Designing a minibinder for a Cytophagia nucleotidyltransferase domain

A surface that mixes oily side chains with acids and bases poses a chemical problem: a binder must cover the nonpolar parts without leaving charged groups cut off from both water and a partner. The site considered here is such a mixture, spread over the helices, strand and loops of a nucleotidyltransferase domain-containing protein from Cytophagia. All structures and binding outcomes below are computed, and none has been checked by experiment.

The target sequence: MTDVQAIIELAKDKLVAVYHPLAIYLFGSYAWGEPNKYSDLDFMIIVNDEDELERPESYRGYEALFGLKMATDLLINRKSDFIKRSLHRSTLHYKIYKEGIKLYGDI

The starting minibinder, 67 residues long: GPPRKPVRFSVTEENLDDGSAKERSVTVEVPADASPEEILALLREWLEEEGVVDDPNIRVRFRIEVQ

This is the structural model for those sequences.
Amino acid sequence: MTDVQAIIELAKDKLVAVYHPLAIYLFGSYAWGEPNKYSDLDFMIIVNDEDELERPESYRGYEALFGLKMATDLLINRKSDFIKRSLHRSTLHYKIYKEGIKLYGDI
Amino acid sequence: GPPRKPVRFSVTEENLDDGSAKERSVTVEVPADASPEEILALLREWLEEEGVVDDPNIRVRFRIEVQ
Repeated sequence: MTDVQAIIELAKDKLVAVYHPLAIYLFGSYAWGEPNKYSDLDFMIIVNDEDELERPESYRGYEALFGLKMATDLLINRKSDFIKRSLHRSTLHYKIYKEGIKLYGDI
Repeated sequence: GPPRKPVRFSVTEENLDDGSAKERSVTVEVPADASPEEILALLREWLEEEGVVDDPNIRVRFRIEVQ
């Protein structure tokens, strides 16, 4: 397991504990591109439509990941919003659904 | 008093459809021995004052820079 892979796994576990999500995808350069030393880890976290989310919904994720050795970007979507946007070929959500790396769960 | 250090908070809101983005930041002075929890509490307070957009089409990115 590479150092980056270990960091990804740790982040995923922490995000699962925070959000109790339906699924988590890794996207961006670490999923489909050429990452460099400045590249963030990009996570899409998909939650139940009925979940109560504090504003901003990404804050608790950033809090849980504070001090991680790599910078992270967090995107949280309710399932219905993610699916709706993923139907359109021009969206990031489409690309995440088709080309993202599923780290956790299923939708 | 005890030594202090600057901490910079940044929030970026990016529109996922067109890639446009808006960044806001603040620098606060904290005790040099401030805990991660104390720093995060200050971030939460600042974000409440700023009013971050709750829109699934807007990616909200946070950055904390401790000197």

Every mutation is in the binder, and each mutant is compared with the working design, the best one so far. At the outset this is the starting sequence, which has no reliable docked position.

Problem: What does R59Q, replacing a positive charge with an amide on the binder's third strand, do?

Solution: It is predicted to be neutral. The mutant does find a pose, with Q59 lying against target L75 and hydrogen bonding to the backbone of target I76, but this brings no overall advantage. The starting design stays.

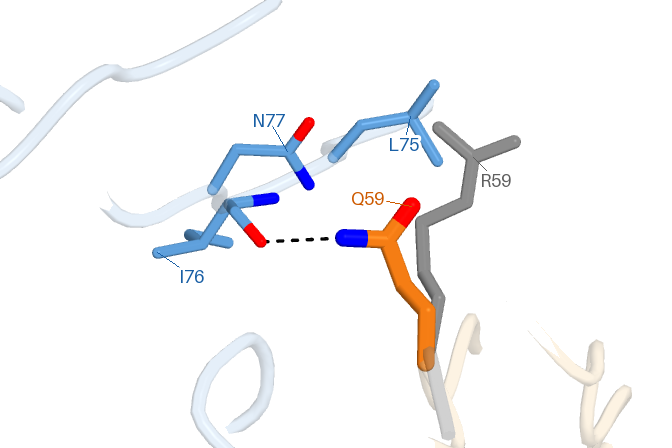
R59Q near target L75, I76 and N77, with the old binder laid onto the new pose, the old side chain gray, the new one orange and target residues blue. Here and below, any dashes link polar atoms that lie close in one sampled model; the discussion ignores those that don't recur across predictions.

Problem: How does R44L, which puts a nonpolar side chain on the binder's helix, fare?

Solution: Predicted binding is weaker, and the mutation is dropped. Neither the arginine nor the leucine version docks convincingly, so there are no dependable contacts to explain the difference.

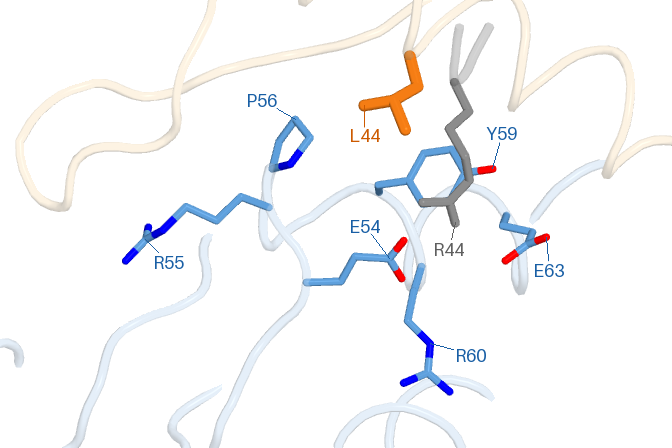
R44L with target E54, Y59, R60 and E63.

Problem: And R44I, with a side chain that branches closer to the helix backbone?

Solution: This is also expected to reduce affinity. The binder's placement remains uncertain, leaving the cause open, and R44 is kept.

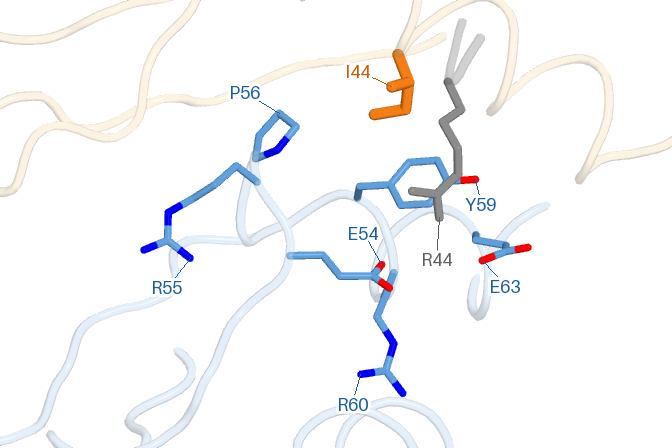
R44I with target E54, Y59, R60 and E63.

Problem: What follows from D55G, which removes an acidic side chain from the loop before the binder's third strand?

Solution: Predicted affinity rises sharply, and this mutant becomes the working design. The previously unplaced binder now has a defined pose, yet G55 itself only grazes target L75, I76 and N77. The benefit is therefore probably indirect: glycine may let the loop adopt a shape that aspartate resists, or spare it from burying a charge.

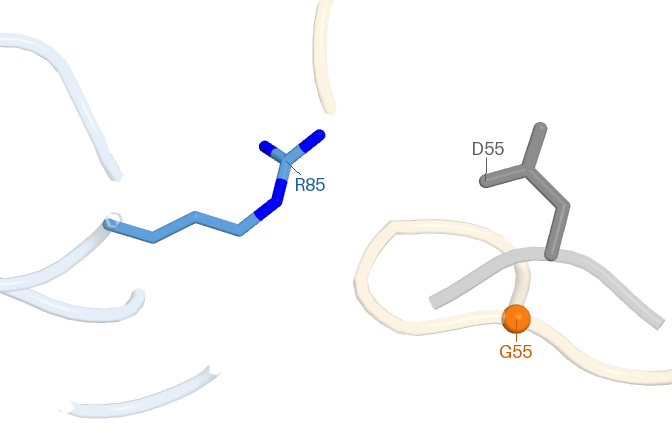
D55G with target R85.

Problem: What is the effect of N57Y, an aromatic ring in the same binder loop?

Solution: Predicted binding is essentially unchanged. Tyrosine rests against target R85 just as asparagine does, while binder L16 loses contact with target L92. A ring can stack on arginine, but it offers no net gain here, and N57 stays.

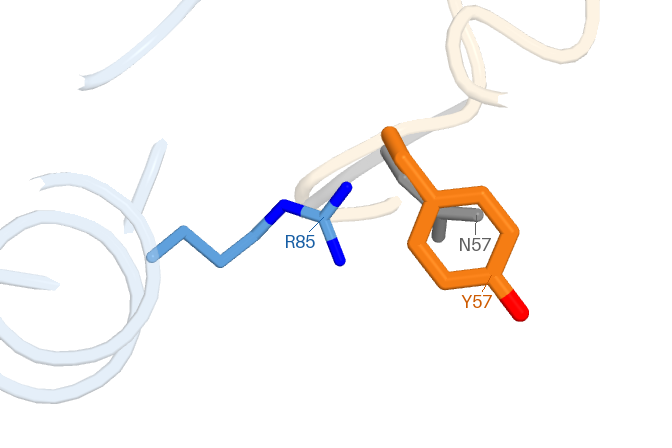
N57Y beside target R85.

Problem: How does the much bulkier V60W behave on the binder's third strand?

Solution: It is expected to be a far weaker binder and is discarded. The backbone hydrogen bond from position 60 to target Y62 survives, but its surroundings change. Binder R59 and R61 gain salt bridges to target D73 and D40, respectively, and binder I64 reaches target F66. Meanwhile binder V53 leaves target R55, and binder D54 loses its hydrogen bonds to target S58. Tryptophan's bulk probably shifts the binder, and the new ion pairs apparently cannot make up for the disturbed loop.

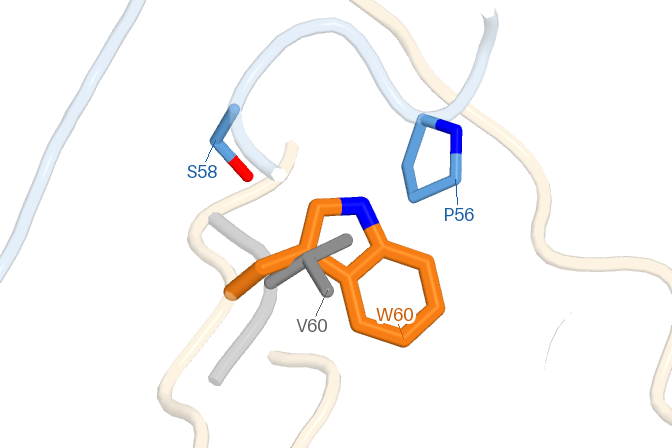
V60W with target P56 and S58.

Problem: What happens when D54R reverses a charge in the binder loop?

Solution: The mutation is predicted to be deleterious, so D54 remains. Aspartate sits against target P56 and E57 and hydrogen bonds to the backbone of target E57 and S58, as well as to S58 itself, despite the nearby negative charge of E57. Arginine instead bonds to the backbone of target L53 and lies against target E57 and R55, trading one like-charge neighbor for another.

Elsewhere, binder G55 gains a backbone bond to target E57, binder P56 meets target R85, binder R59 switches from target D42 to D73, and binder V53 loses target R55. The short aspartate's hydrogen bonds seem to matter more than its unfavorable neighbor.

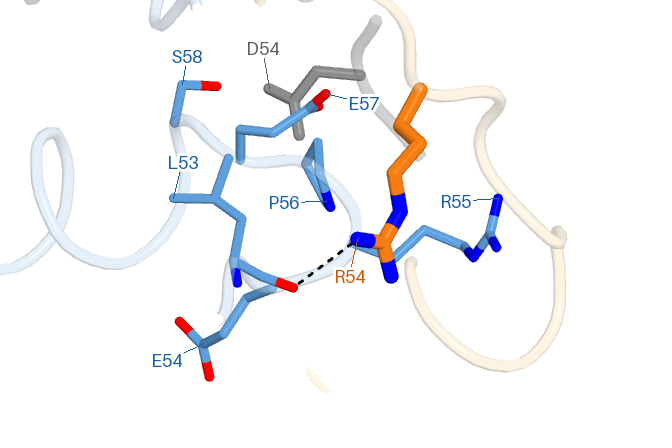
D54R with target L53, R55, P56, E57 and S58.

Problem: What comes of R61M, a long but uncharged replacement on the binder's third strand?

Solution: Predicted affinity falls. Methionine still touches target D73 but cannot form the salt bridge that arginine makes with it. With no other contact changing, the lost charge pairing is the likely cause, and R61 is retained.

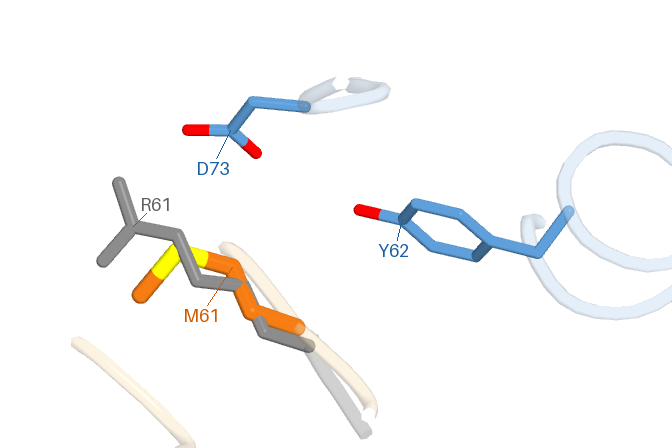
R61M with target Y62 and D73.

Problem: How does the helix mutation R44I fare in a design that carries D55G?

Solution: Predicted binding is much weaker, and arginine stays. R44 forms a salt bridge with target E54 and leans on target Y59. Isoleucine keeps the Y59 contact but loses the bridge, and binder L47, a turn along the helix, comes away from Y59. The branched side chain may be upsetting how the helix sits, although this mutant alone cannot separate shape from charge.

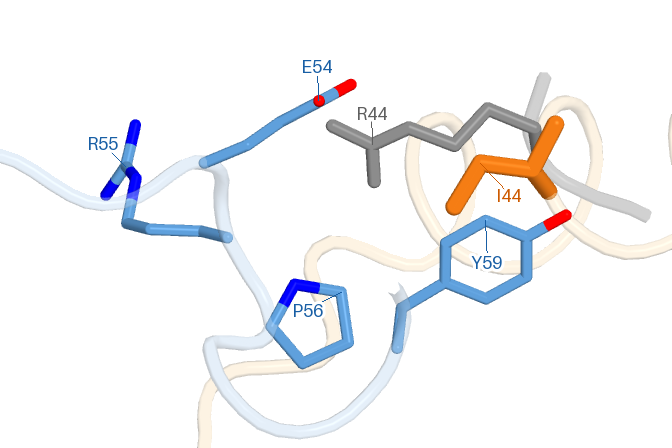
R44I with target E54, R55, P56 and Y59.

Problem: What does R63N, a shorter, uncharged side chain on the binder's third strand, change?

Solution: It is expected to enhance affinity, and the working design becomes D55G/R63N. Arginine has no lasting target contact here, and asparagine merely brushes target Y62. Its neighbors change more: binder F62 now meets target S58 and binder I64 meets target F66, while the binder gives up L16's contact with target L92 and V60's backbone bond to target Y62. The strand may be settling into a position that makes better use of its nonpolar side chains.

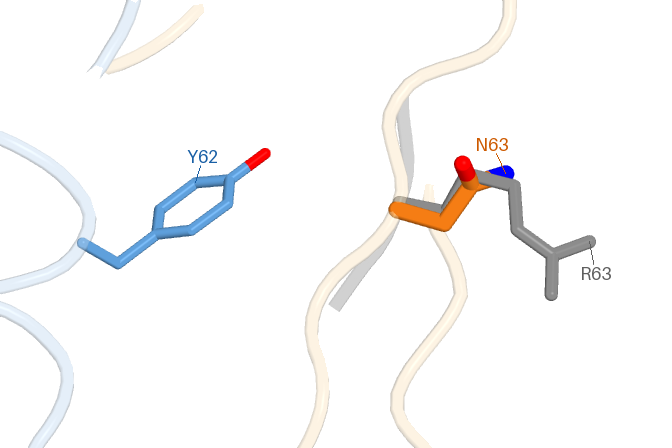
R63N near target Y62.

Problem: What about V66I, which adds a carbon near the end of that strand?

Solution: The predicted effect is neutral, and V66 stays. Neither side chain engages the target consistently. Binder L16 regains target L92, with no evident benefit.

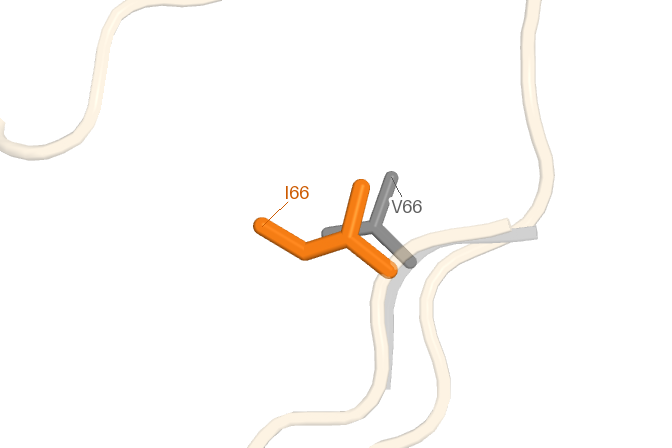
V66I, with no target residue close enough to be drawn.

Problem: How does L40I, an exchange between isomers on the binder's helix, turn out?

Solution: It is predicted to be strongly deleterious and is rejected. Both isomers contact target F66, but isoleucine loses the backbone hydrogen bond to target Y59. The contacts of binder F62 with target S58 and binder I64 with target F66 also vanish, while binder V60 recovers its bond to target Y62. Branching next to the backbone plausibly displaces the helix and undoes the strand arrangement that came with R63N.

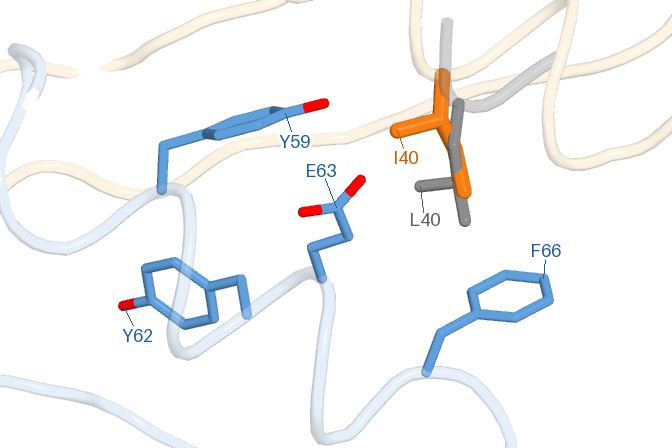
L40I among target Y59, Y62, E63 and F66.

Problem: What results from R59K, which swaps one base for another on the binder's third strand?

Solution: Predicted affinity holds about level, so R59 remains. Lysine preserves the salt bridges to target D42 and D73. It lies against D73 where arginine lies against target L75, and binder R61 stops packing against D73. Either base seems adequate, and the neutral R59Q result, though from the starting design, cautions against calling this charge essential.

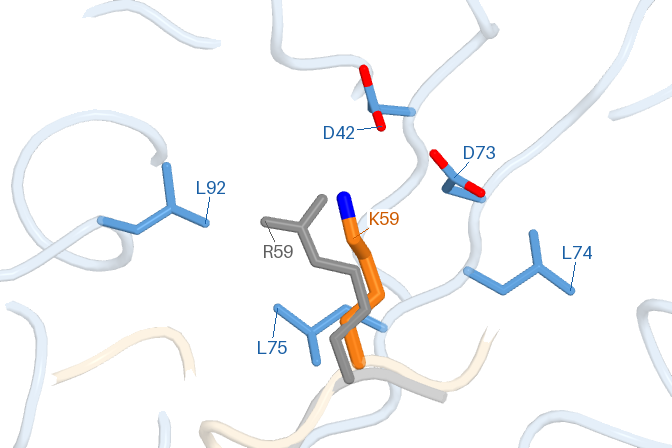
R59K with target D42, D73 and L75.

Problem: What does L43M, an unbranched nonpolar side chain on the binder's helix, do?

Solution: The mutant is expected to be a stronger binder, making D55G/R63N/L43M the working design. Methionine contacts target Y59 as leucine does, but binder P36 now reaches target F66, and binder L40 adds contacts with target Y62 and E63. The more flexible side chain probably lets the helix nestle closer to this aromatic surface.

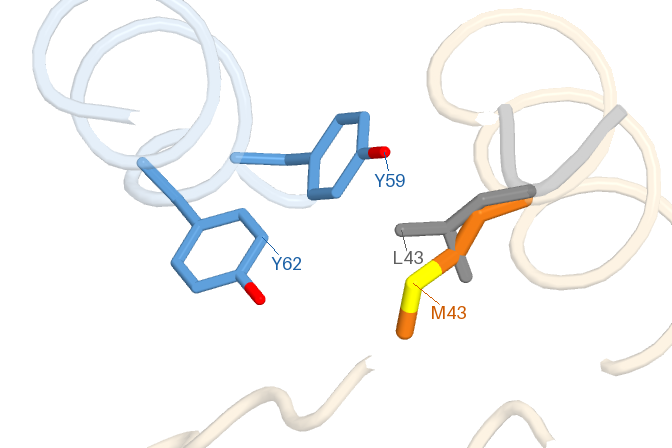
L43M with target Y59 and Y62.

Problem: What happens when R44G removes that helix side chain altogether?

Solution: It is predicted to be neutral, and R44 stays. Glycine loses the salt bridges to target E54 and E63 and scarcely reaches target Y59, so those interactions appear dispensable in this design. Lost charge is thus a poor explanation for the R44I and R44L results. An ill-fitting branched, nonpolar group is more plausible, though those mutants were made in earlier designs.

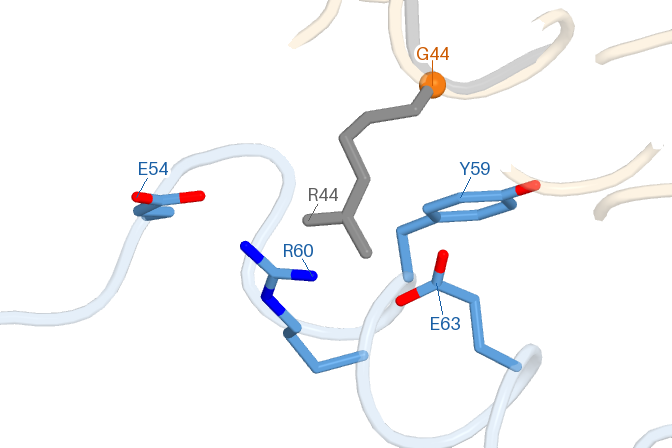
R44G with target E54, Y59, R60 and E63.

Problem: How does K5R, a conservative change on the binder's first strand, perform?

Solution: Predicted binding is about the same. Neither residue has a persistent contact with the target, and K5 is kept.

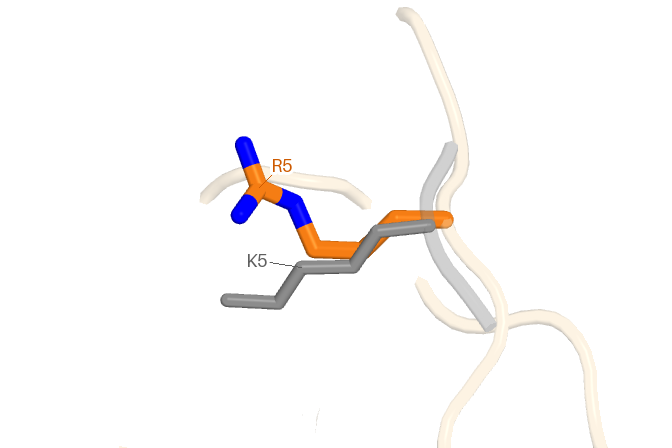
K5R, with no target residue near enough to be shown.

The best design overall carries L43M/D55G/R63N. It has a confidently modelled interface and is predicted to bind far more strongly than the starting design.

Its sequence: GPPRKPVRFSVTEENLDDGSAKERSVTVEVPADASPEEILALMREWLEEEGVVDGPNIRVRFNIEVQ

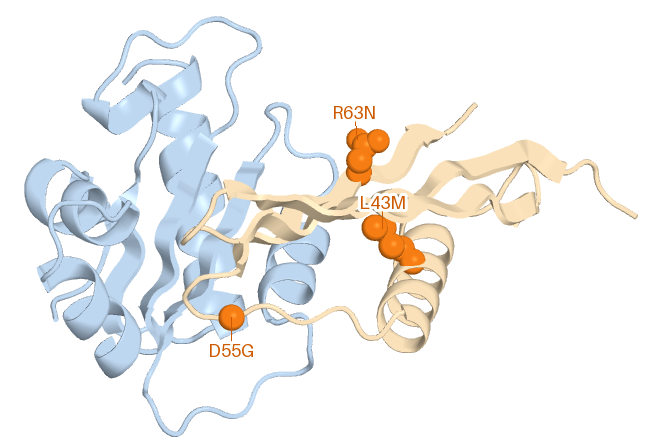
The final complex, with the target pale blue, the binder pale orange and the side chains that differ from the start as orange spheres.

For this target, the predictions favor close nonpolar packing over its P56, Y59, Y62 and F66, supplied by binder P36, L40, M43, L47, F62 and I64. Leucine is preferred to isoleucine at binder position 40, and methionine to leucine at 43. In the binder loop, they favor aspartate at 54 to hydrogen bond with target E57 and S58, and glycine at 55, next to the binder P56 whose backbone bonds to target N77 and H93. On the third strand, they favor arginine at 61 to pair with target D73, either arginine or lysine at 59, and asparagine over arginine at 63.

The predictions disfavor tryptophan at binder position 60, charge reversal at 54, loss of charge at 61, and leucine or isoleucine at 44, even though glycine is tolerated there. The substitutions tried at binder positions 5, 57 and 66 make little predicted difference. All the mutations that are carried forward seem to help by letting other binder residues meet the target, more than by making new contacts of their own.